Biochemist: This site on an Actinomycetota maleamate amidohydrolase scatters small hydrophobic patches among charged side chains, across helices and loops. How does a nanobody cover the patches while satisfying their polar neighbours?

The target is: MHGPMSDTVILVIDMMNTYRHPDAETLIPHVEPIIDPLSRLVSEAHDRDDVELVYVNDNYGDFSAEFSDIVRSALDGERPDLVEPIVPQHGLRLMTKVRHSAFYATPLAYLLTQLKPDRLVLTGQVTEQCVLYTALDAYVRHFPVVIPRDGVAHIDPALGEAALQMMEQNMGAEIIAAADCLP

The starting nanobody is: EVQLVESGGGVVQPGRSLRLSCAASGFAIKFYLMHWVRQAPGKGLEWIGNINSLGVKFYNPSLKSLVTISRDDSTNTLYLQMNSLRAEDTAIYYCARLIIFGDTLDGLFESWGKGTLVTVSS

Folding the sequences together gives this model.
């Protein structure tokens, strides 16, 4: 039974990115097609009372950075056009992380215990890294996982597809389109 | 060089509608996150909403049912449609271009206009 505040929690993982890292050239072509679907999903989520939107972003090794510093750096990076459409709006829940799972050393697990969502929608990058590892952490904590295929981006196409298969087959994740995530 | 000029304000009766305009020059608004904010007498800035470069819109939940943001890329103009106006909507209305995201409204807009006054009264 869903709790009184939220049916769905949407995570936006690692999308505040400067694209100055070594894998950027390989990653960018796979990020470009997810920005429109993701921006529309985030906008729909913002309008819904039964949906909570949480941004979780790596601090990229800068432990003095606030989330606003991370956003500012991303907007000053190589591809602000991939950042601006999905910047967090005022008043959203924002968390920094330090490793490849949104659950590791963050208050995310505690927040989800309070919200008790029926569904946890994972978006962002990288499909075969942070998204996959966050999905495992959600699965072992009994949160039902949804992955919008057009809301996640991979570096390696083969590993990205394998990650989606593992999340679906081994973790029971539902793989759908971003447009279908909020019925 | 970058300029934002708001217009369309004035005195309106409660319950009526009003459309505000923001004419931009020196840049193409379709490439930027564009905001509407307002300041009622004696109060701080209140964010109304924005429209991003993809045309996707975000609204302050308390105002969402009363306002609509749109833009016309051919005339480089941003619009705010306000419906069912109330006395509490009396404010100076500003449009703004944001380059840098932040947690508060008062320090983070790169460029904004001089505002247009809307007075809602009988």

Structural biologist: Every structure and binding effect here comes from a prediction, with no laboratory measurement behind it. Numbering runs sequentially along each chain, without an antibody scheme, and edits are always in the nanobody.

Biochemist: The first trial is N50T/N52L, in CDR2. What do those asparagines do?

Structural biologist: N50 hydrogen-bonds to target Q89, and N52 to target S39 and the P85 backbone. Computed binding goes down sharply. No reliable pose emerges, perhaps partly because leucine's side chain cannot make those bonds.

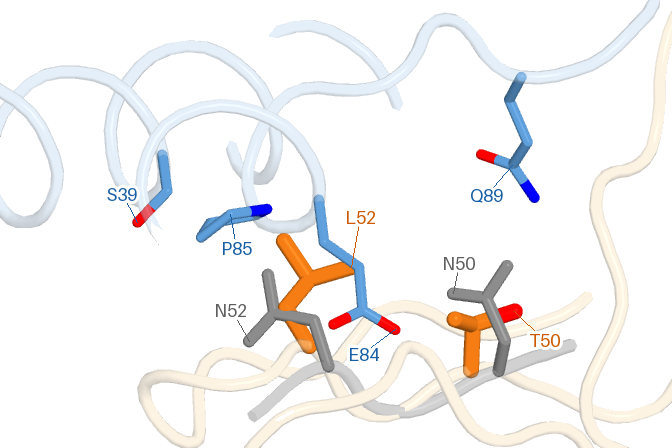
N52L and N50T near target S39, E84, P85 and Q89, with old side chains gray, new ones orange and target residues blue. Only one of the repeated predictions is pictured each time, with dashes for its possible hydrogen bonds; a bond that most other predictions lack is treated as absent in the text.

Biochemist: Back on the starting design, what about Y32F/L33D/K57N/Y59R?

Structural biologist: L33 rests against target E84, which Y32 grazes; K57's backbone bonds to target S43, and Y59 brushes target H46. Predicted affinity falls steeply. R59 gains a salt bridge to target D47, but D33 probably repels E84, and N50 loses its bond to target Q89.

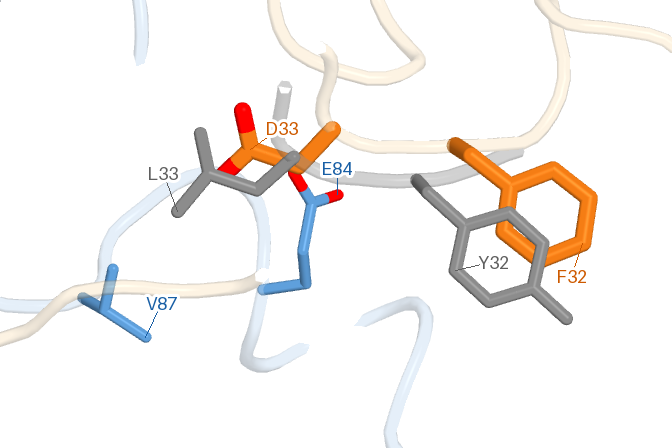
L33D and Y32F beside target E84 and V87.

Biochemist: And L54D/V56I/F58W/F101L?

Structural biologist: L54 covers target I35, D36 and P85; V56 meets target S39 and R40; F58 lies against target V42, S43, H46 and Q89; F101 touches target V71. The set is predicted to destabilize the complex severely, leaving no dependable pose. Placing aspartate beside target D36 is one plausible cause.

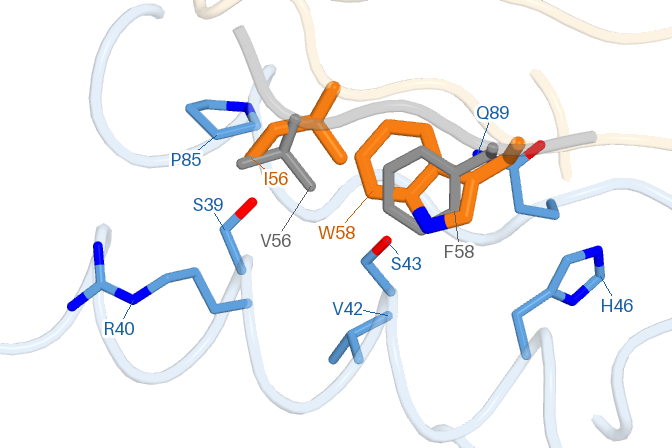
F58W and V56I near target S39, R40, V42, S43 and H46.

Biochemist: What does V56Y/I100L/T104S do?

Structural biologist: V56 sits on target S39 and R40, I100 in CDR3 meets target R72, and T104 has no lasting partner. Predicted affinity rises, making this the current lead. Y56 hydrogen-bonds to target D36 and stretches along S39, R40 and S43, while L100 only grazes target H90. Tyrosine's reach along the helix probably helps, though it isn't tested alone.

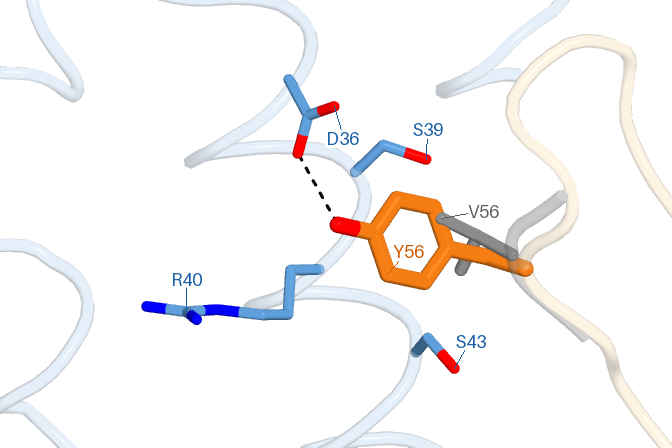
V56Y against target D36, S39, R40 and S43.

Biochemist: From there, F58Y/F101N?

Structural biologist: F58 contacts the patch around target V42, and F101 now nestles among target F67, S68, V71, P88 and L94. The pair is predicted to weaken binding greatly. Y58 loses V42, N101 merely skims target R72 and D76, and N52's bond to target S39 disappears. Added polarity may suit these greasy patches poorly.

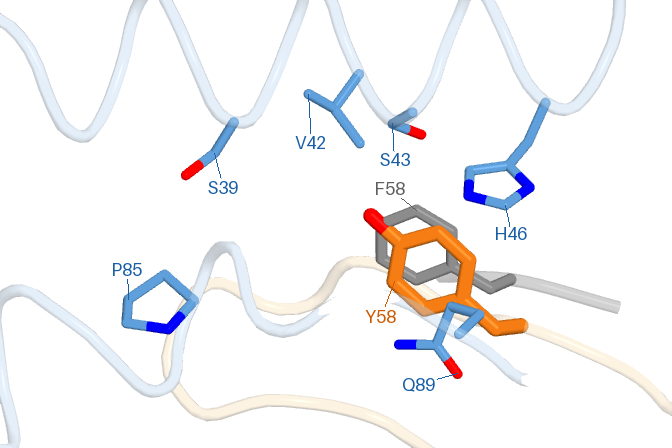
F58Y near target V42, S43, H46 and Q89.

Biochemist: How does A28S/Y56T/S104T fare?

Structural biologist: Of these, only Y56 steadily touches the target, along the D36 helix. By the model, the variant is far less likely to bind. Its placement is uncertain; threonine is probably too short to replace tyrosine.

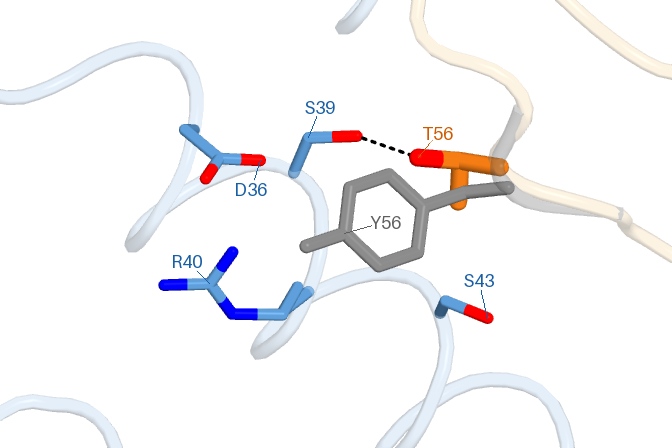
Y56T beside target D36, S39, R40 and S43.

Biochemist: And Y56T/L98M?

Structural biologist: Y56 holds that same helix, while L98 has no stable target contact. Computed binding goes far down, again without a trustworthy pose. The shared Y56T edit is the likeliest cause.

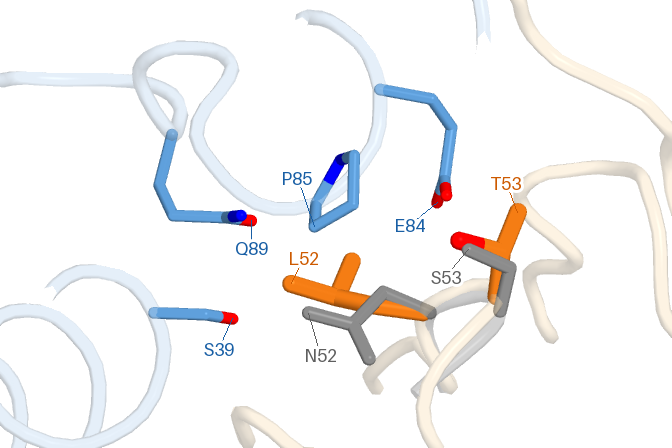
Y56T with target D36, S39, R40 and S43.

Biochemist: What happens with L33D/L54F/Y56V?

Structural biologist: L33 touches target E84 and bonds to it through the backbone; L54 and Y56 both meet target D36. Predicted affinity falls heavily, and no clear arrangement results. Charge repulsion, crowding at 54 and the missing tyrosine could each contribute.

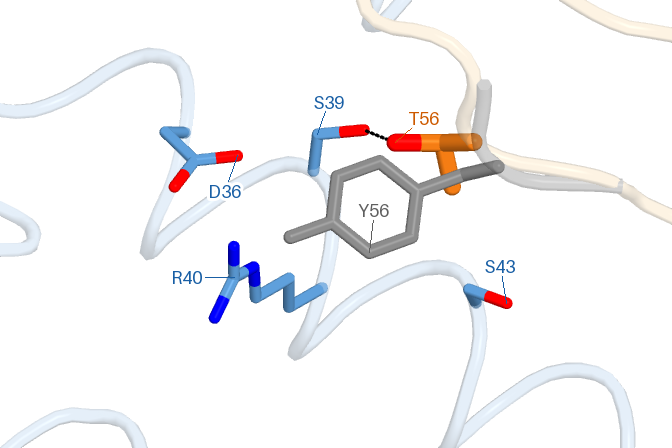
Y56T with target D36, S39, R40 and S43.

Biochemist: Those two Y56T variants aside, how does the L33D/L54F/Y56V chemistry compare with the start?

Structural biologist: The starting design docks with V56, so valine alone seems an insufficient explanation.

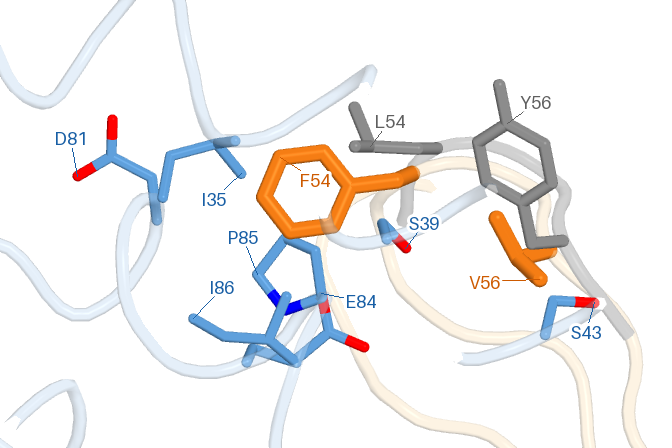
L54F and Y56V laid onto the earlier design's pose, near target I35, S39, S43 and P85.

Biochemist: Between those two Y56T trials comes Y32H/N52L/S53T. What does it do?

Structural biologist: Y32 brushes target E84, N52 bridges target S39 and P85, and S53 bonds to E84 through backbone and hydroxyl. These edits are predicted to destabilize the complex greatly. No pose is convincing; losing N52's bonds is again a suspect.

Biochemist: Returning to the current lead, F31S/F101V?

Structural biologist: F31 has no regular partner, while F101 covers the patch around target V71. Computed binding goes up, and this becomes the current lead. V101 keeps only target S68 and V71, and S31 makes no steady contact, so the contacts don't explain the gain.

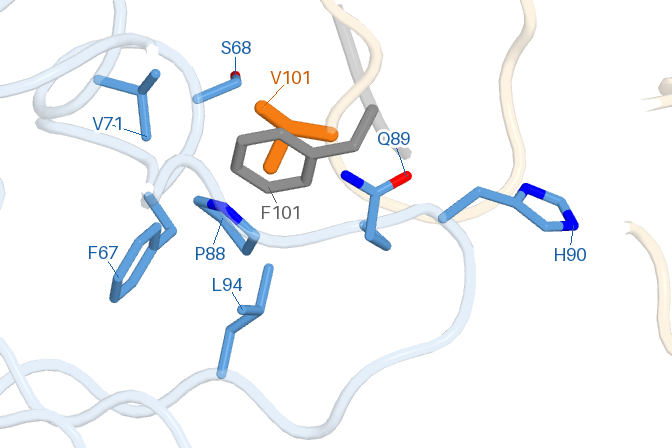
F101V among target F67, S68, V71, P88 and L94.

Biochemist: What about L33N/L54I/Y56R/F58T?

Structural biologist: L33 meets target E84, and the others line the target helix from I35 to H46. The model makes this variant much less likely to bind. It has no settled pose, plausibly because both aromatic rings go and arginine would approach target R40.

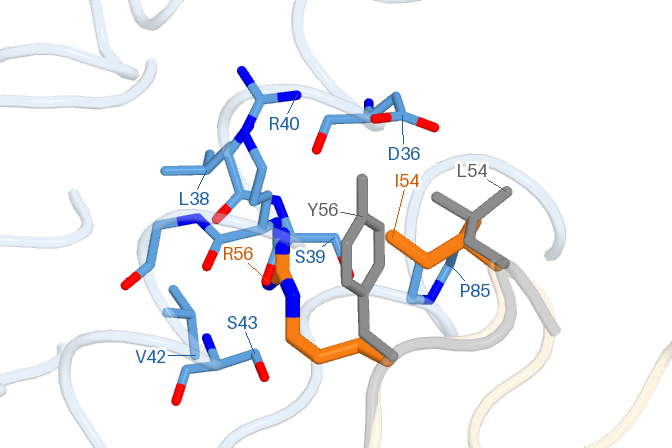
Y56R and L54I laid onto the earlier design's pose, near target D36, S39, R40 and P85.

Biochemist: And S31G/L33F/Y59R/G102R?

Structural biologist: S31 is unengaged; the backbones of L33, Y59 and G102 bond to target E84, H46 and H90 respectively. The combination is predicted to weaken binding. F33 reaches target V87, R59 pairs with target D47 and R102 touches target L94, but losing the backbone bonds at 33 and 102 may outweigh that.

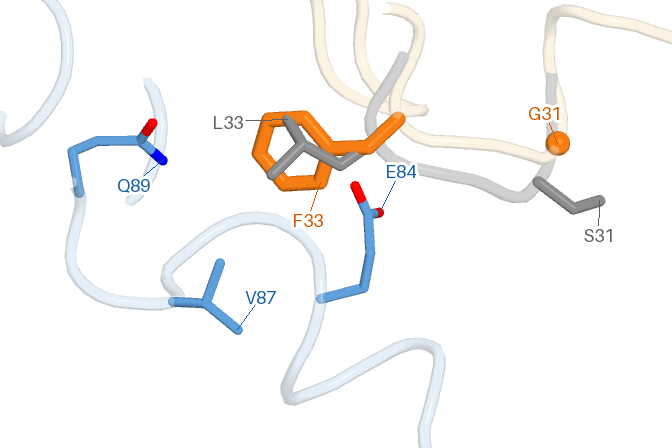
L33F and S31G near target E84, V87 and Q89.

Biochemist: How about N50H/V101I?

Structural biologist: N50 bonds to target Q89, and V101 rests on target S68 and V71. Predicted affinity falls. I101 keeps those partners, but H50 hardly reaches Q89 and L33 loses its backbone bond to target E84, so the missing hydrogen bonds seem the likelier cause.

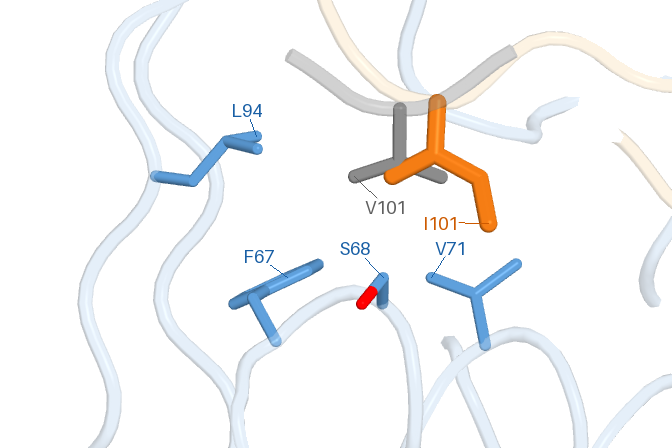
V101I beside target F67, S68, V71 and L94.

Biochemist: What comes of N50D/L54I/Y59H/L100V?

Structural biologist: N50 holds target Q89, L54 covers target I35, D36 and P85, Y59's backbone bonds to target H46, and L100 skims target P88. Computed binding goes down a long way. H59 preserves its bond, but D50 scarcely meets Q89 and I54 loses I35, suggesting that even similar-sized replacements can fit poorly.

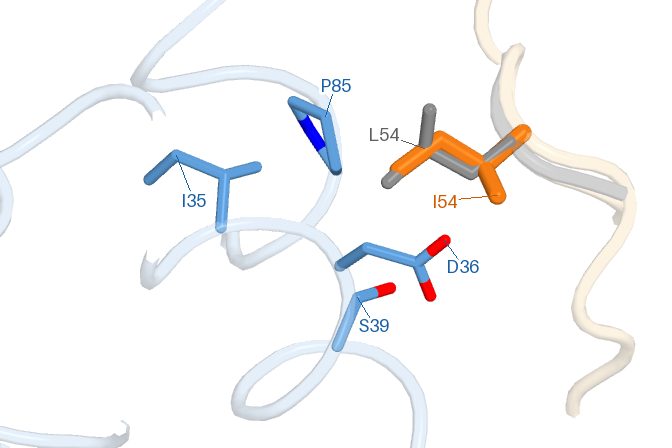
L54I near target I35, D36, S39 and P85.

Biochemist: And A28S/L98G/I99R/D106E?

Structural biologist: Only I99 has steady contacts, with target L75 and V87. The set is predicted to strengthen binding and becomes the current lead. R99 keeps L75 and forms a salt bridge with target D76, while framework K64 gains one with target D49. Arginine probably suits this greasy spot beside an acid, although the other edits may contribute.

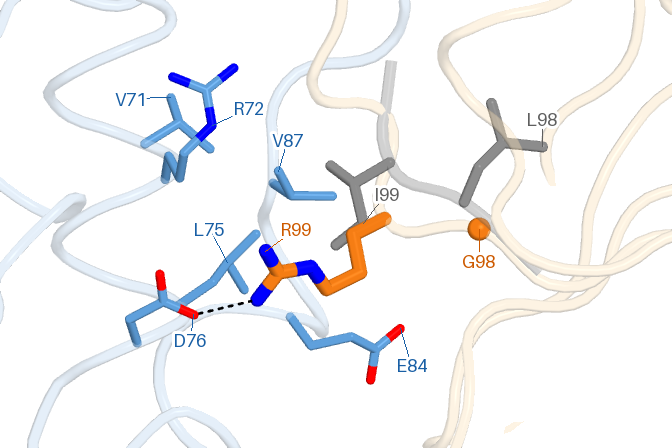
I99R and L98G near target L75, D76 and V87.

Biochemist: What does S53H/V101E do?

Structural biologist: S53 bonds to target E84, and V101 now touches target V71 and R72. Binding becomes far less likely, by the model, with no reliable placement. Histidine may crowd E84, and glutamate brings charge to a hydrophobic contact.

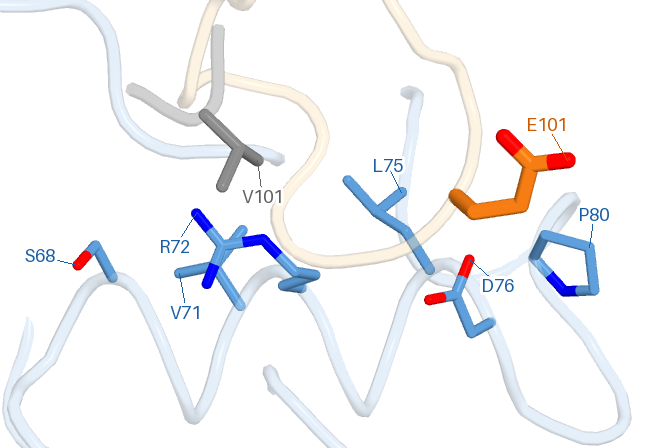
V101E laid onto the earlier design's pose, near target V71, R72, L75 and D76.

Biochemist: How does Y32T/Y56F/F58Y/L100E fare?

Structural biologist: Y32 grazes target E84, Y56 bonds to target D36, and both F58 and L100 contact target Q89. Predicted affinity falls sharply. The pose is unresolved; removing a hydroxyl at 56 and adding one at 58 may both hurt.

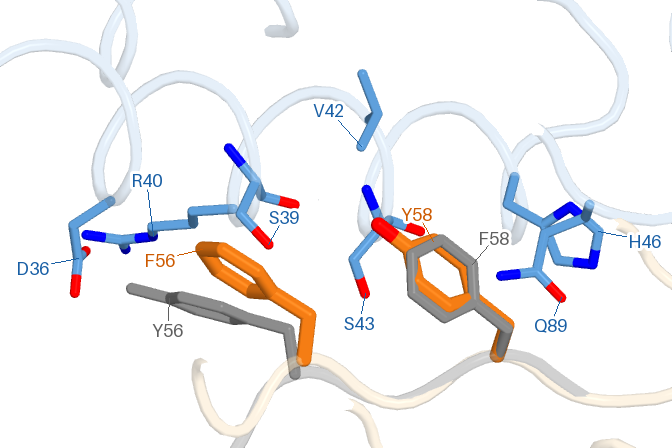
F58Y and Y56F laid onto the earlier design's pose, near target D36, V42, H46 and Q89.

Biochemist: And Y56F/R99I/V101Y?

Structural biologist: Y56 and R99 engage target D36 and D76 respectively, while V101 meets target V71 and R72. This is predicted to weaken binding greatly. F56 and I99 retain their packing but lose the bonds to those acids. Y101's new hydrogen bonds, to target R72 and the S68 backbone, apparently cannot compensate.

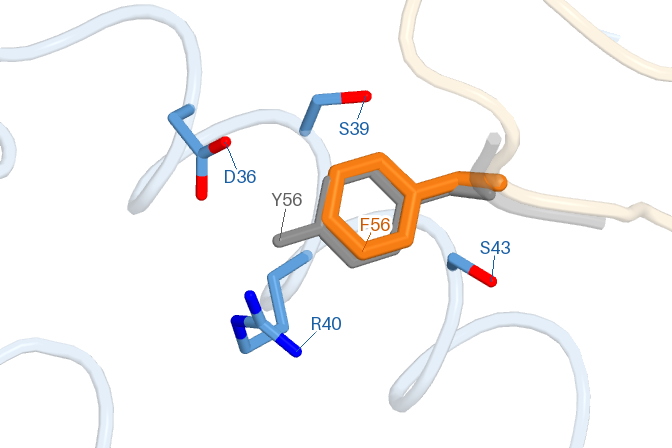
Y56F against target D36, S39, R40 and S43.

Biochemist: Which design comes out best overall?

Structural biologist: The one carrying A28S/F31S/V56Y/L98G/I99R/I100L/F101V/T104S/D106E. Its predicted affinity is far above the start's, and its interface is modelled with confidence.

Its sequence is: EVQLVESGGGVVQPGRSLRLSCAASGFSIKSYLMHWVRQAPGKGLEWIGNINSLGYKFYNPSLKSLVTISRDDSTNTLYLQMNSLRAEDTAIYYCARGRLVGDSLEGLFESWGKGTLVTVSS

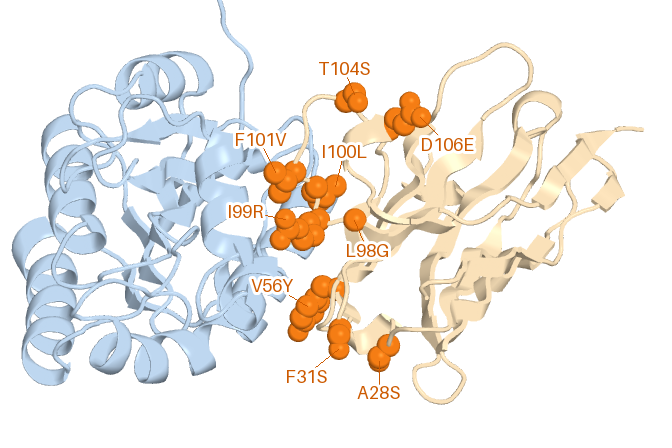
The whole final complex, with target pale blue, binder pale orange and side chains that differ from the start as orange spheres.

Biochemist: So what does this target want from a binder?

Structural biologist: The predictions favor a CDR2 that combines hydrogen bonding with close packing. Small polar N50, N52 and S53 serve target Q89, S39 and E84, while L54, Y56 and F58 cover the target helix, with the tyrosine hydroxyl reaching D36. In CDR3 they favor arginine at 99 for target L75 and D76, and a compact hydrophobic residue at 101 for target V71. In CDR1, leucine at 33 suits target E84.

Because the edits come in groups, these preferences are inferences. The predictions argue against acids at binder positions 33 and 54, polar residues at 101, replacing N50 or N52, and swapping Y56 or F58 even for close relatives. They also suggest that a new salt bridge may not repay the loss of existing hydrogen bonds.